# Nanobody replacements against a DUF6894 protein

The target is a DUF6894 domain-containing protein from Rhizobium sp. BG4.

Target sequence: MRYFFNVKSEAFDEIDKEGSDFPDVAAAHQEAVRSAREMVAELVLNDDRIDGMRYEIADEANEVVATVWFRDVLKLD

Starting nanobody, numbered sequentially rather than by an antibody scheme: QVQLQESGGGLVQAGGSLRLSCAASGSNWLIILMGWYRQAPGKEREFVAGISLNGNTNYADSVKGRFTISRDNDTVYLQMNSLKPEDTAVYYCAARAHRLVGPSGAYEYWGQGTQVTVSS

This is the structural model for those sequences.
């Protein structure tokens, strides 16, 4: 199934126009978590804020089927 | 897949101003950092100014107070005031970007450069 990995925040949206194929939402979610961790690492190195940033994973009907908050990919506790 | 298009270079007298623009195009990327580098003949490419995703700015000491970087989505601007002959160089736009879910890692993209010439 094709999923679209949009990055949303208060200040901007970055829309995934191509999408990527995964067996199910769980597989798409795992890959979004992995991708968000890489982005968070770069944001931290640039002294940027990550609050409010998230992946919104959409299906081909453009319905959001999962959300990955960038702040939630960190192990803080 | 990220293409950077520079504009705004040219010839200007010392004390004058120029505004450079760089538009990033392409799909499926998040630009973490954009900025400007310059290279004068016979010299190494040097950092001029950078702006992060959330607007944190950084400048080379040689341009502080004269140059201002700003960003509007995926377009970055460099306002260059009080230009000096030593500012003469080819100015390159650069971007560091992540692909929205895809191959891991960040990539660096460069424009073709725009000439800025400051006459005495």

All structures and effects on binding here are computed predictions, not measurements.

## Round 1: H98F + G102R

After these CDR3 replacements, does the binder hold the target more or less avidly?

Result: More avidly, the prediction suggests. Like histidine, F98 lies against the target's helical E38, M39 and E42, and its less polar ring may suit the methionine better. R102 grazes target S20 and E31, where glycine only brushed E31. Neither replacement can be credited alone, and both enter the template, the best design so far.

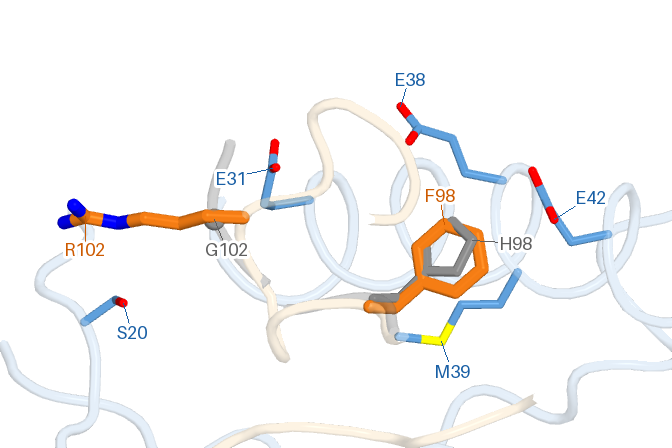
H98F + G102R with target S20, E31, E38, M39 and E42; old side chains are gray, new ones orange and target residues blue. Here and below, any dashes link polar atoms that lie close in one sampled model; the discussion ignores those that don't recur across predictions.

## Round 2: G105L

What is G105L in CDR3 likely to do to binding?

Result: Likely nothing. Glycine's backbone hydrogen bond to target E38 goes, and leucine finds no lasting partner. A new bond from binder S104 to target S35 may compensate. The template stays.

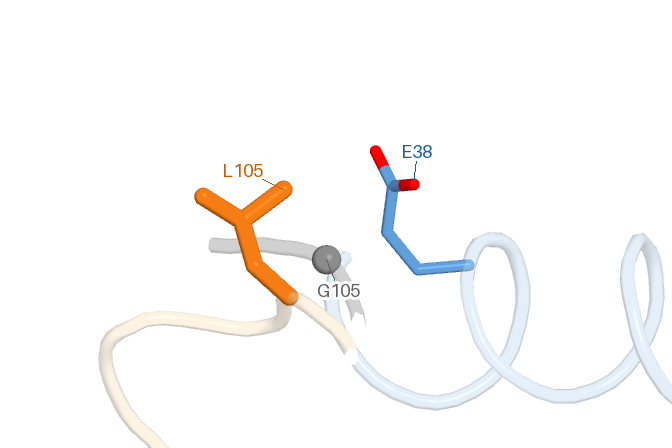
G105L with target E38.

## Round 3: L53G + A106G

How does this pair change affinity?

Result: It probably lowers it sharply. L53 in CDR2 nestles against target F12 and M53, whereas glycine only skims F12. CDR3 position 106 loses its faint contact with target E42. The emptied hydrophobic site is the likelier cause, though it is not tested alone.

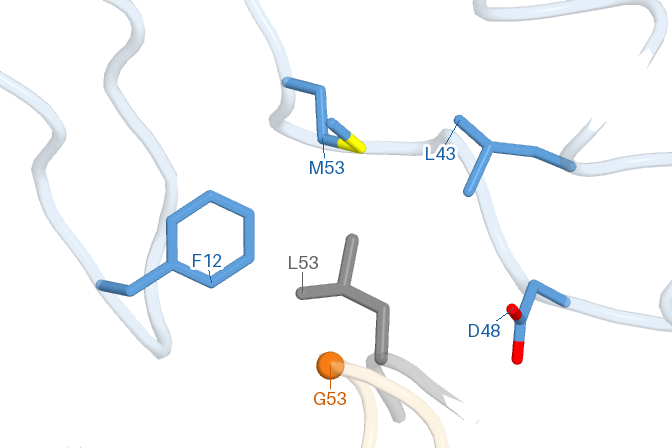
L53G with target F12, L43, D48 and M53.

## Round 4: L30I

Is this CDR1 variant better than, worse than or the same as the template?

Result: Worse, by prediction. Leucine rests on target F12, and isoleucine also reaches V7, E14 and M39. However, binder I32, L53 and F98 lose contact with target L43, M53 and E42, respectively. Branching close to the backbone may unsettle these neighbors.

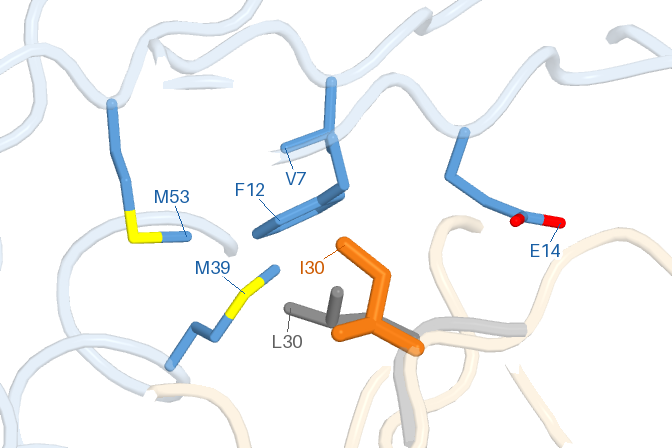
L30I with target V7, F12, E14, M39 and M53.

## Round 5: I32S + L53N + R96Y

What is the expected outcome relative to the template?

Result: Likely severely impaired, with no reliable placement of the binder. In the template, I32 in CDR1 leans on target E42 and L43, L53 covers target F12 and M53, and R96 in CDR3 forms a salt bridge with target E42. Removing hydrophobic bulk and a charge pair together is presumably too much.

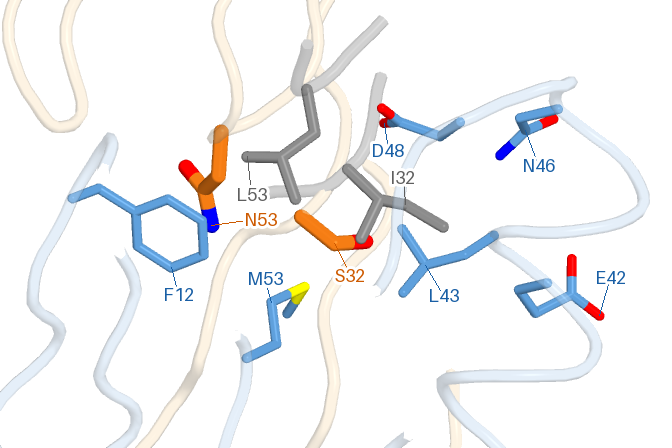
I32S + L53N with target F12, E42, L43 and M53.

## Round 6: S27D + L30D

Do these CDR1 replacements do anything to binding?

Result: Yes, they are predicted to weaken it greatly, and the binding position becomes uncertain. S27 normally touches target K17, and L30 target F12. Burying a carboxylate in that greasy site, near acidic target E14, is a plausible culprit, but the effects are not separated.

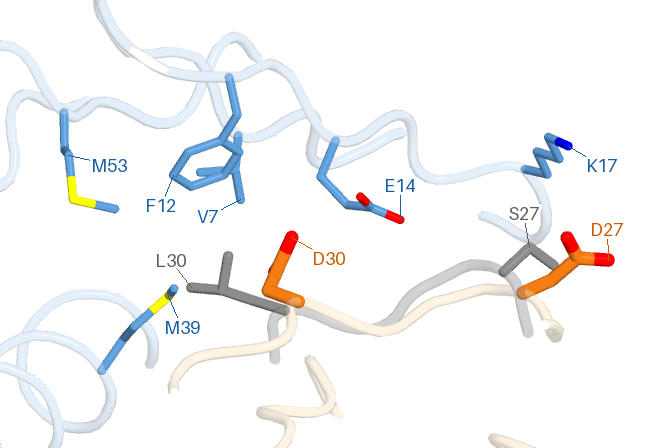
S27D + L30D with target F12, E14, K17 and M39.

## Round 7: L30V

With L30V, is the target bound more or less avidly?

Result: Less avidly, according to the prediction. Like isoleucine, valine keeps target F12 and adds V7, E14 and M39, while binder I32 again leaves target L43. Binder V101 also leaves target F5. Leucine's shape seems to matter beyond its hydrophobicity.

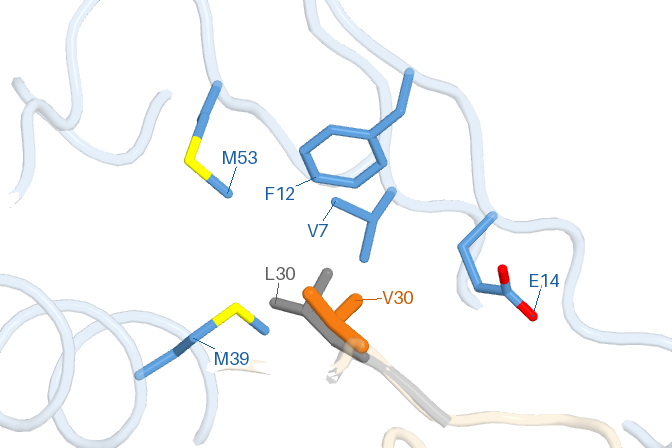
L30V with target V7, F12, E14 and M39.

## Round 8: L53M + R96Y

What are these replacements likely to do to binding?

Result: Likely diminish it greatly, with no trustworthy arrangement of the complex. Methionine keeps hydrophobic character at the site beside target F12 and M53, so suspicion falls on the lost salt bridge to target E42. A poor methionine fit remains possible.

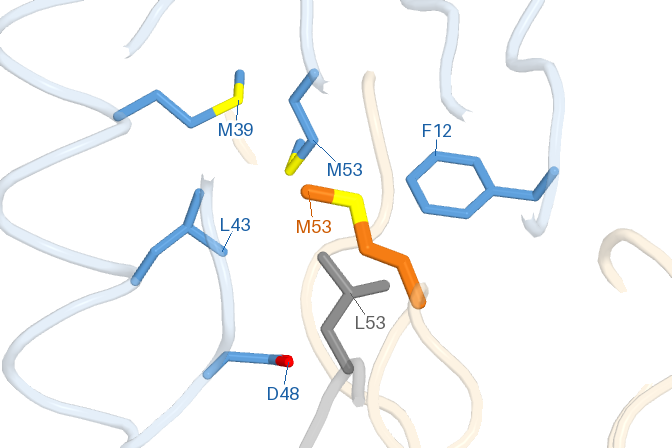
L53M with target F12, M39, L43 and M53.

## Round 9: F98P + R99T

How does this CDR3 pair change affinity?

Result: It probably lowers it drastically, and the binder cannot be placed with confidence. Proline removes the ring lying across target E38, M39 and E42 and may distort the loop. Threonine cannot reproduce R99's salt bridge to target E18. Either could be responsible.

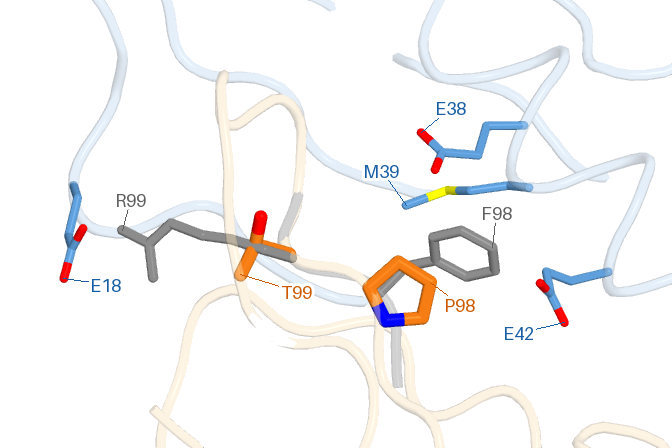
F98P + R99T with target E18, E38, M39 and E42.

## Round 10: S27D + R96Y + L100V

Is this variant better, worse or the same?

Result: Much worse, by prediction. D27 still touches target K17, but Y96 offers target E42 a neutral hydrogen bond in place of a salt bridge. In CDR3, the shorter V100 meets target Y55 instead of V7, E14 and D16. Binder N28 also loses contacts. Every variant containing R96Y fares badly, though none isolates it.

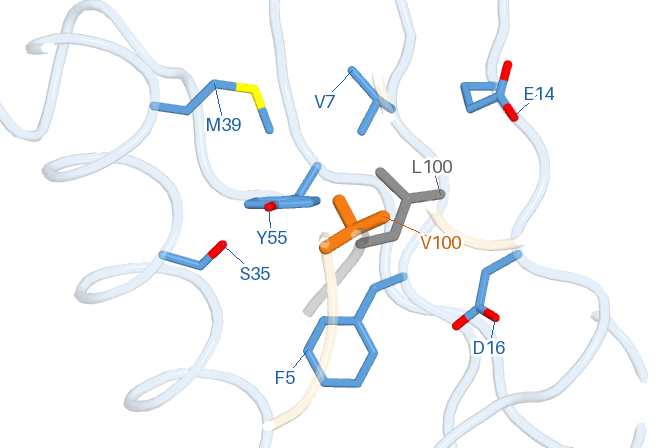
L100V with target V7, E14, D16 and Y55.

## Round 11: L30N + F98V

How is binding expected to compare with the template?

Result: Likely heavily impaired. N30 leaves target F12, touching M39 and hydrogen bonding to Y55 instead. V98 keeps target M39 and E42 but misses E38. The binder shifts, and its N28 loses contacts with target D16, K17 and E18. New polar bonds apparently cannot make up for the lost fit.

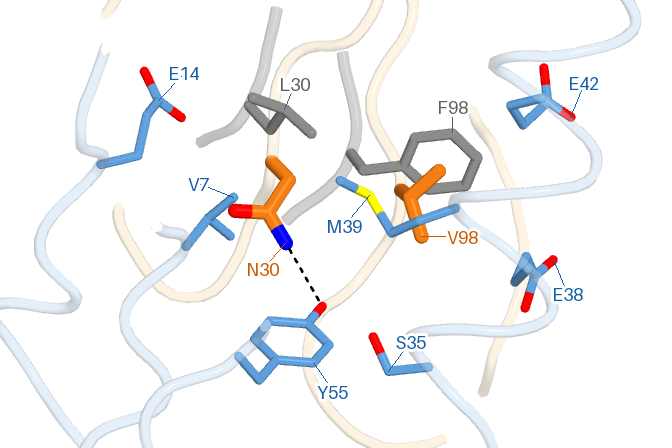
L30N + F98V with target E38, M39, E42 and Y55.

## Round 12: V101P + P103S

Does this CDR3 pair affect binding at all?

Result: Not really; it is predicted to be neutral. Proline preserves valine's nonpolar contact with target F5. Position 103, previously without a stable partner, gains a backbone hydrogen bond to target R34, while binder L100 leaves target D16. These may cancel, and the template stays.

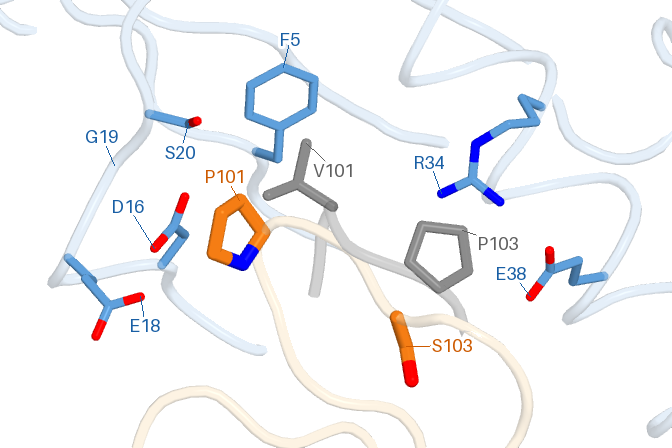
V101P + P103S with target F5, D16 and R34.

## Round 13: F98Y

After F98Y, is binding more or less avid?

Result: Less avid, the prediction suggests. Tyrosine keeps target E38 and M39 and adds a hydrogen bond to E38, but loses E42. Binder G105 gives up its own bond to target E38, and I32 leaves target L43. The hydroxyl seems to displace useful contacts.

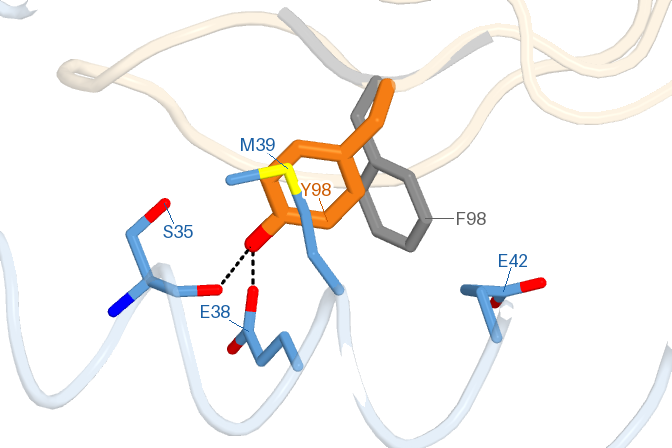
F98Y with target E38, M39 and E42.

## Round 14: N28S

What is N28S in CDR1 likely to do to binding?

Result: Likely enhance it. Serine keeps asparagine's hydrogen bond to the backbone of target K17 and trades one with E18 for one with D16. A smaller polar group may sit more snugly against this loop. Binder P103 also gains a backbone bond to target R34. N28S joins the template.

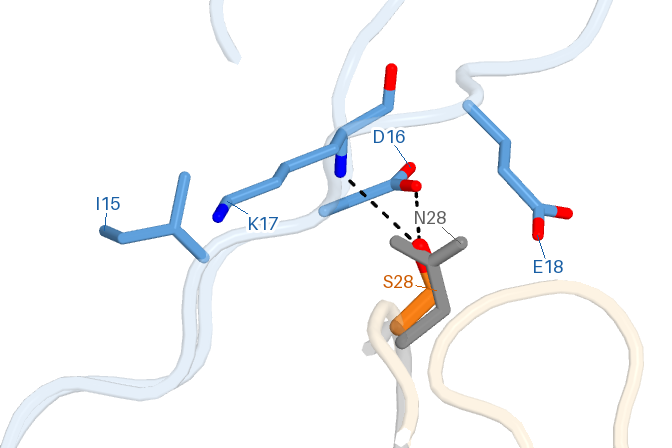
N28S with target D16, K17 and E18.

## Round 15: W29Y + N54D + Y107K

How does this trio change affinity?

Result: It probably raises it. In CDR2, D54 keeps asparagine's hydrogen bonds with target D48 and R49 and now leans on R49, though it brings negative charge near D48. CDR1 position 29 still only grazes target E14, and CDR3 position 107 stays unengaged. Binder S28 and N56 gain bonds to the backbone of target I15 and N46, respectively. The credit cannot be divided, and all three replacements join the template.

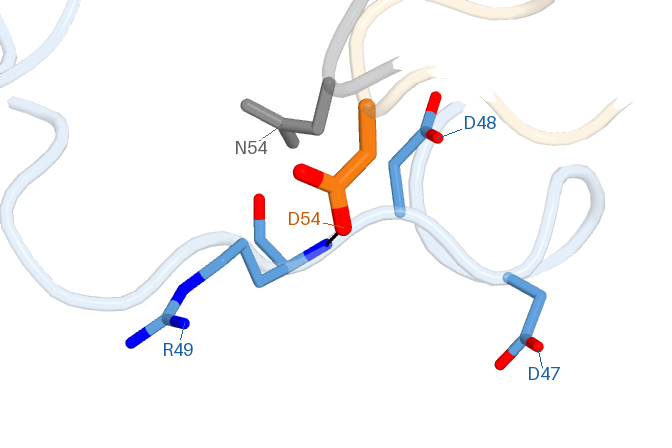
N54D with target D47, D48 and R49.

## Round 16: S28F

Is S28F better, worse or the same for binding?

Result: Far worse, by prediction. Serine's hydrogen bonds along target I15 to E18 vanish, leaving a ring resting on E18. Binder S27, V101 and R102 lose contacts too. Phenylalanine has no hydroxyl and is probably too bulky here.

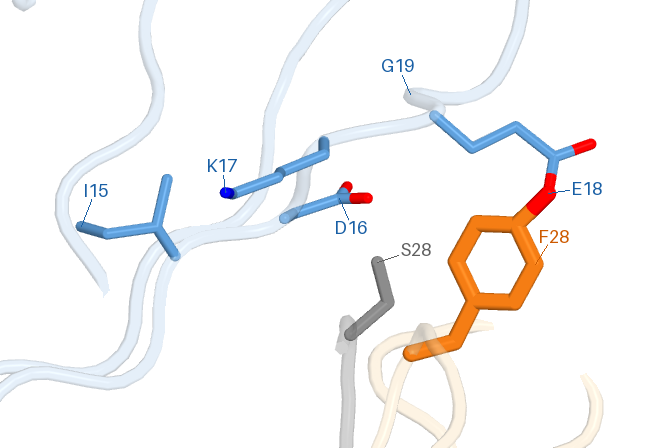
S28F with target I15, D16, K17 and E18.

## Round 17: Y29F

What outcome is expected relative to the template?

Result: Likely comparable binding. Either ring merely brushes target E14, so the hydroxyl appears dispensable, although binder V101 slips off target D16. The template keeps Y29.

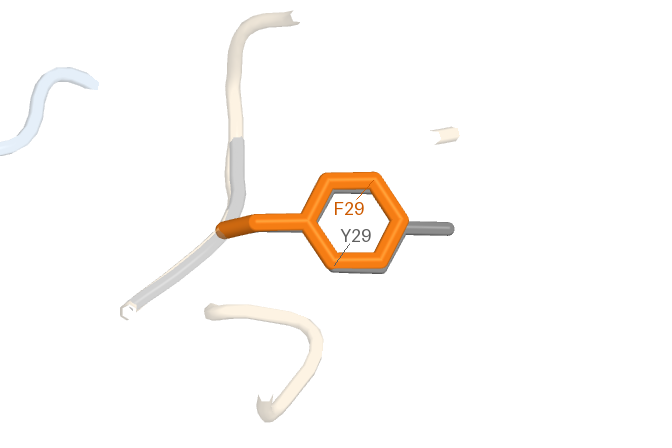
Y29F, with no target residue near enough to draw.

## Round 18: D54L

Does D54L do anything to binding?

Result: Not really; the predicted effect is neutral. Leucine keeps the backbone bond to target D48 and still lies against D48 and R49. It removes the like-charge pairing with D48 but loses the bond to R49's backbone, perhaps an even trade. The template keeps D54.

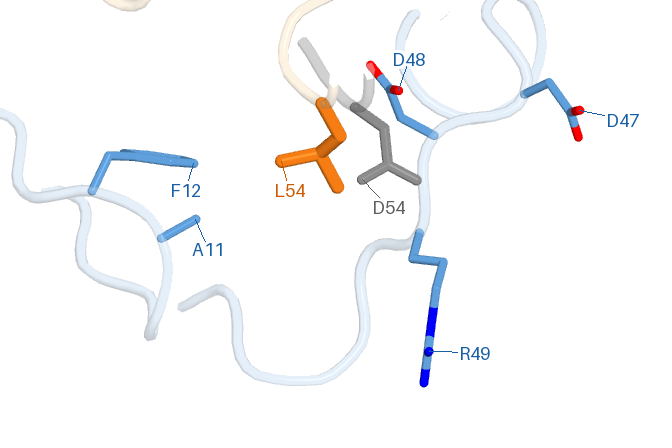
D54L with target D47, D48 and R49.

## The final design

The best design is the template from round 15, carrying N28S + W29Y + N54D + H98F + G102R + Y107K. It is predicted to bind far better than the start, with a confidently modelled interface.

Final sequence: QVQLQESGGGLVQAGGSLRLSCAASGSSYLIILMGWYRQAPGKEREFVAGISLDGNTNYADSVKGRFTISRDNDTVYLQMNSLKPEDTAVYYCAARAFRLVRPSGAKEYWGQGTQVTVSS

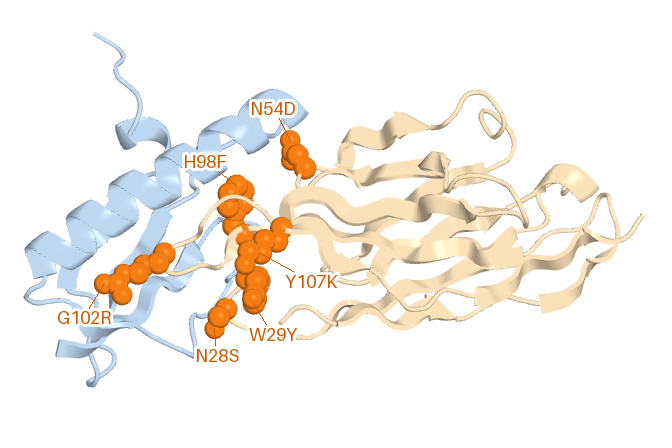
The final complex, with the target pale blue, the binder pale orange and side chains that differ from the start as orange spheres.

## What this target wants

The predictions favor well-fitted hydrophobic side chains on the target patch formed by F12, M39, L43 and M53. Binder position 30 prefers leucine to isoleucine or valine, and position 98 prefers phenylalanine to tyrosine. I32, L53 and L100, which reaches target V7, also look worth keeping, though they are only replaced in combinations.

Around that patch, the predictions favor a small hydrogen-bonding residue at binder position 28, facing target I15 to E18. They also support keeping R96 and R99 opposite target E42 and E18, again on evidence from combined replacements. Binder positions 29, 54, 101, 103 and 105 appear more tolerant.

The changes to avoid are bulk at position 28, tiny or polar residues at the hydrophobic sites, and loss of the salt bridges. An added contact is not expected to help if it dislodges its neighbors.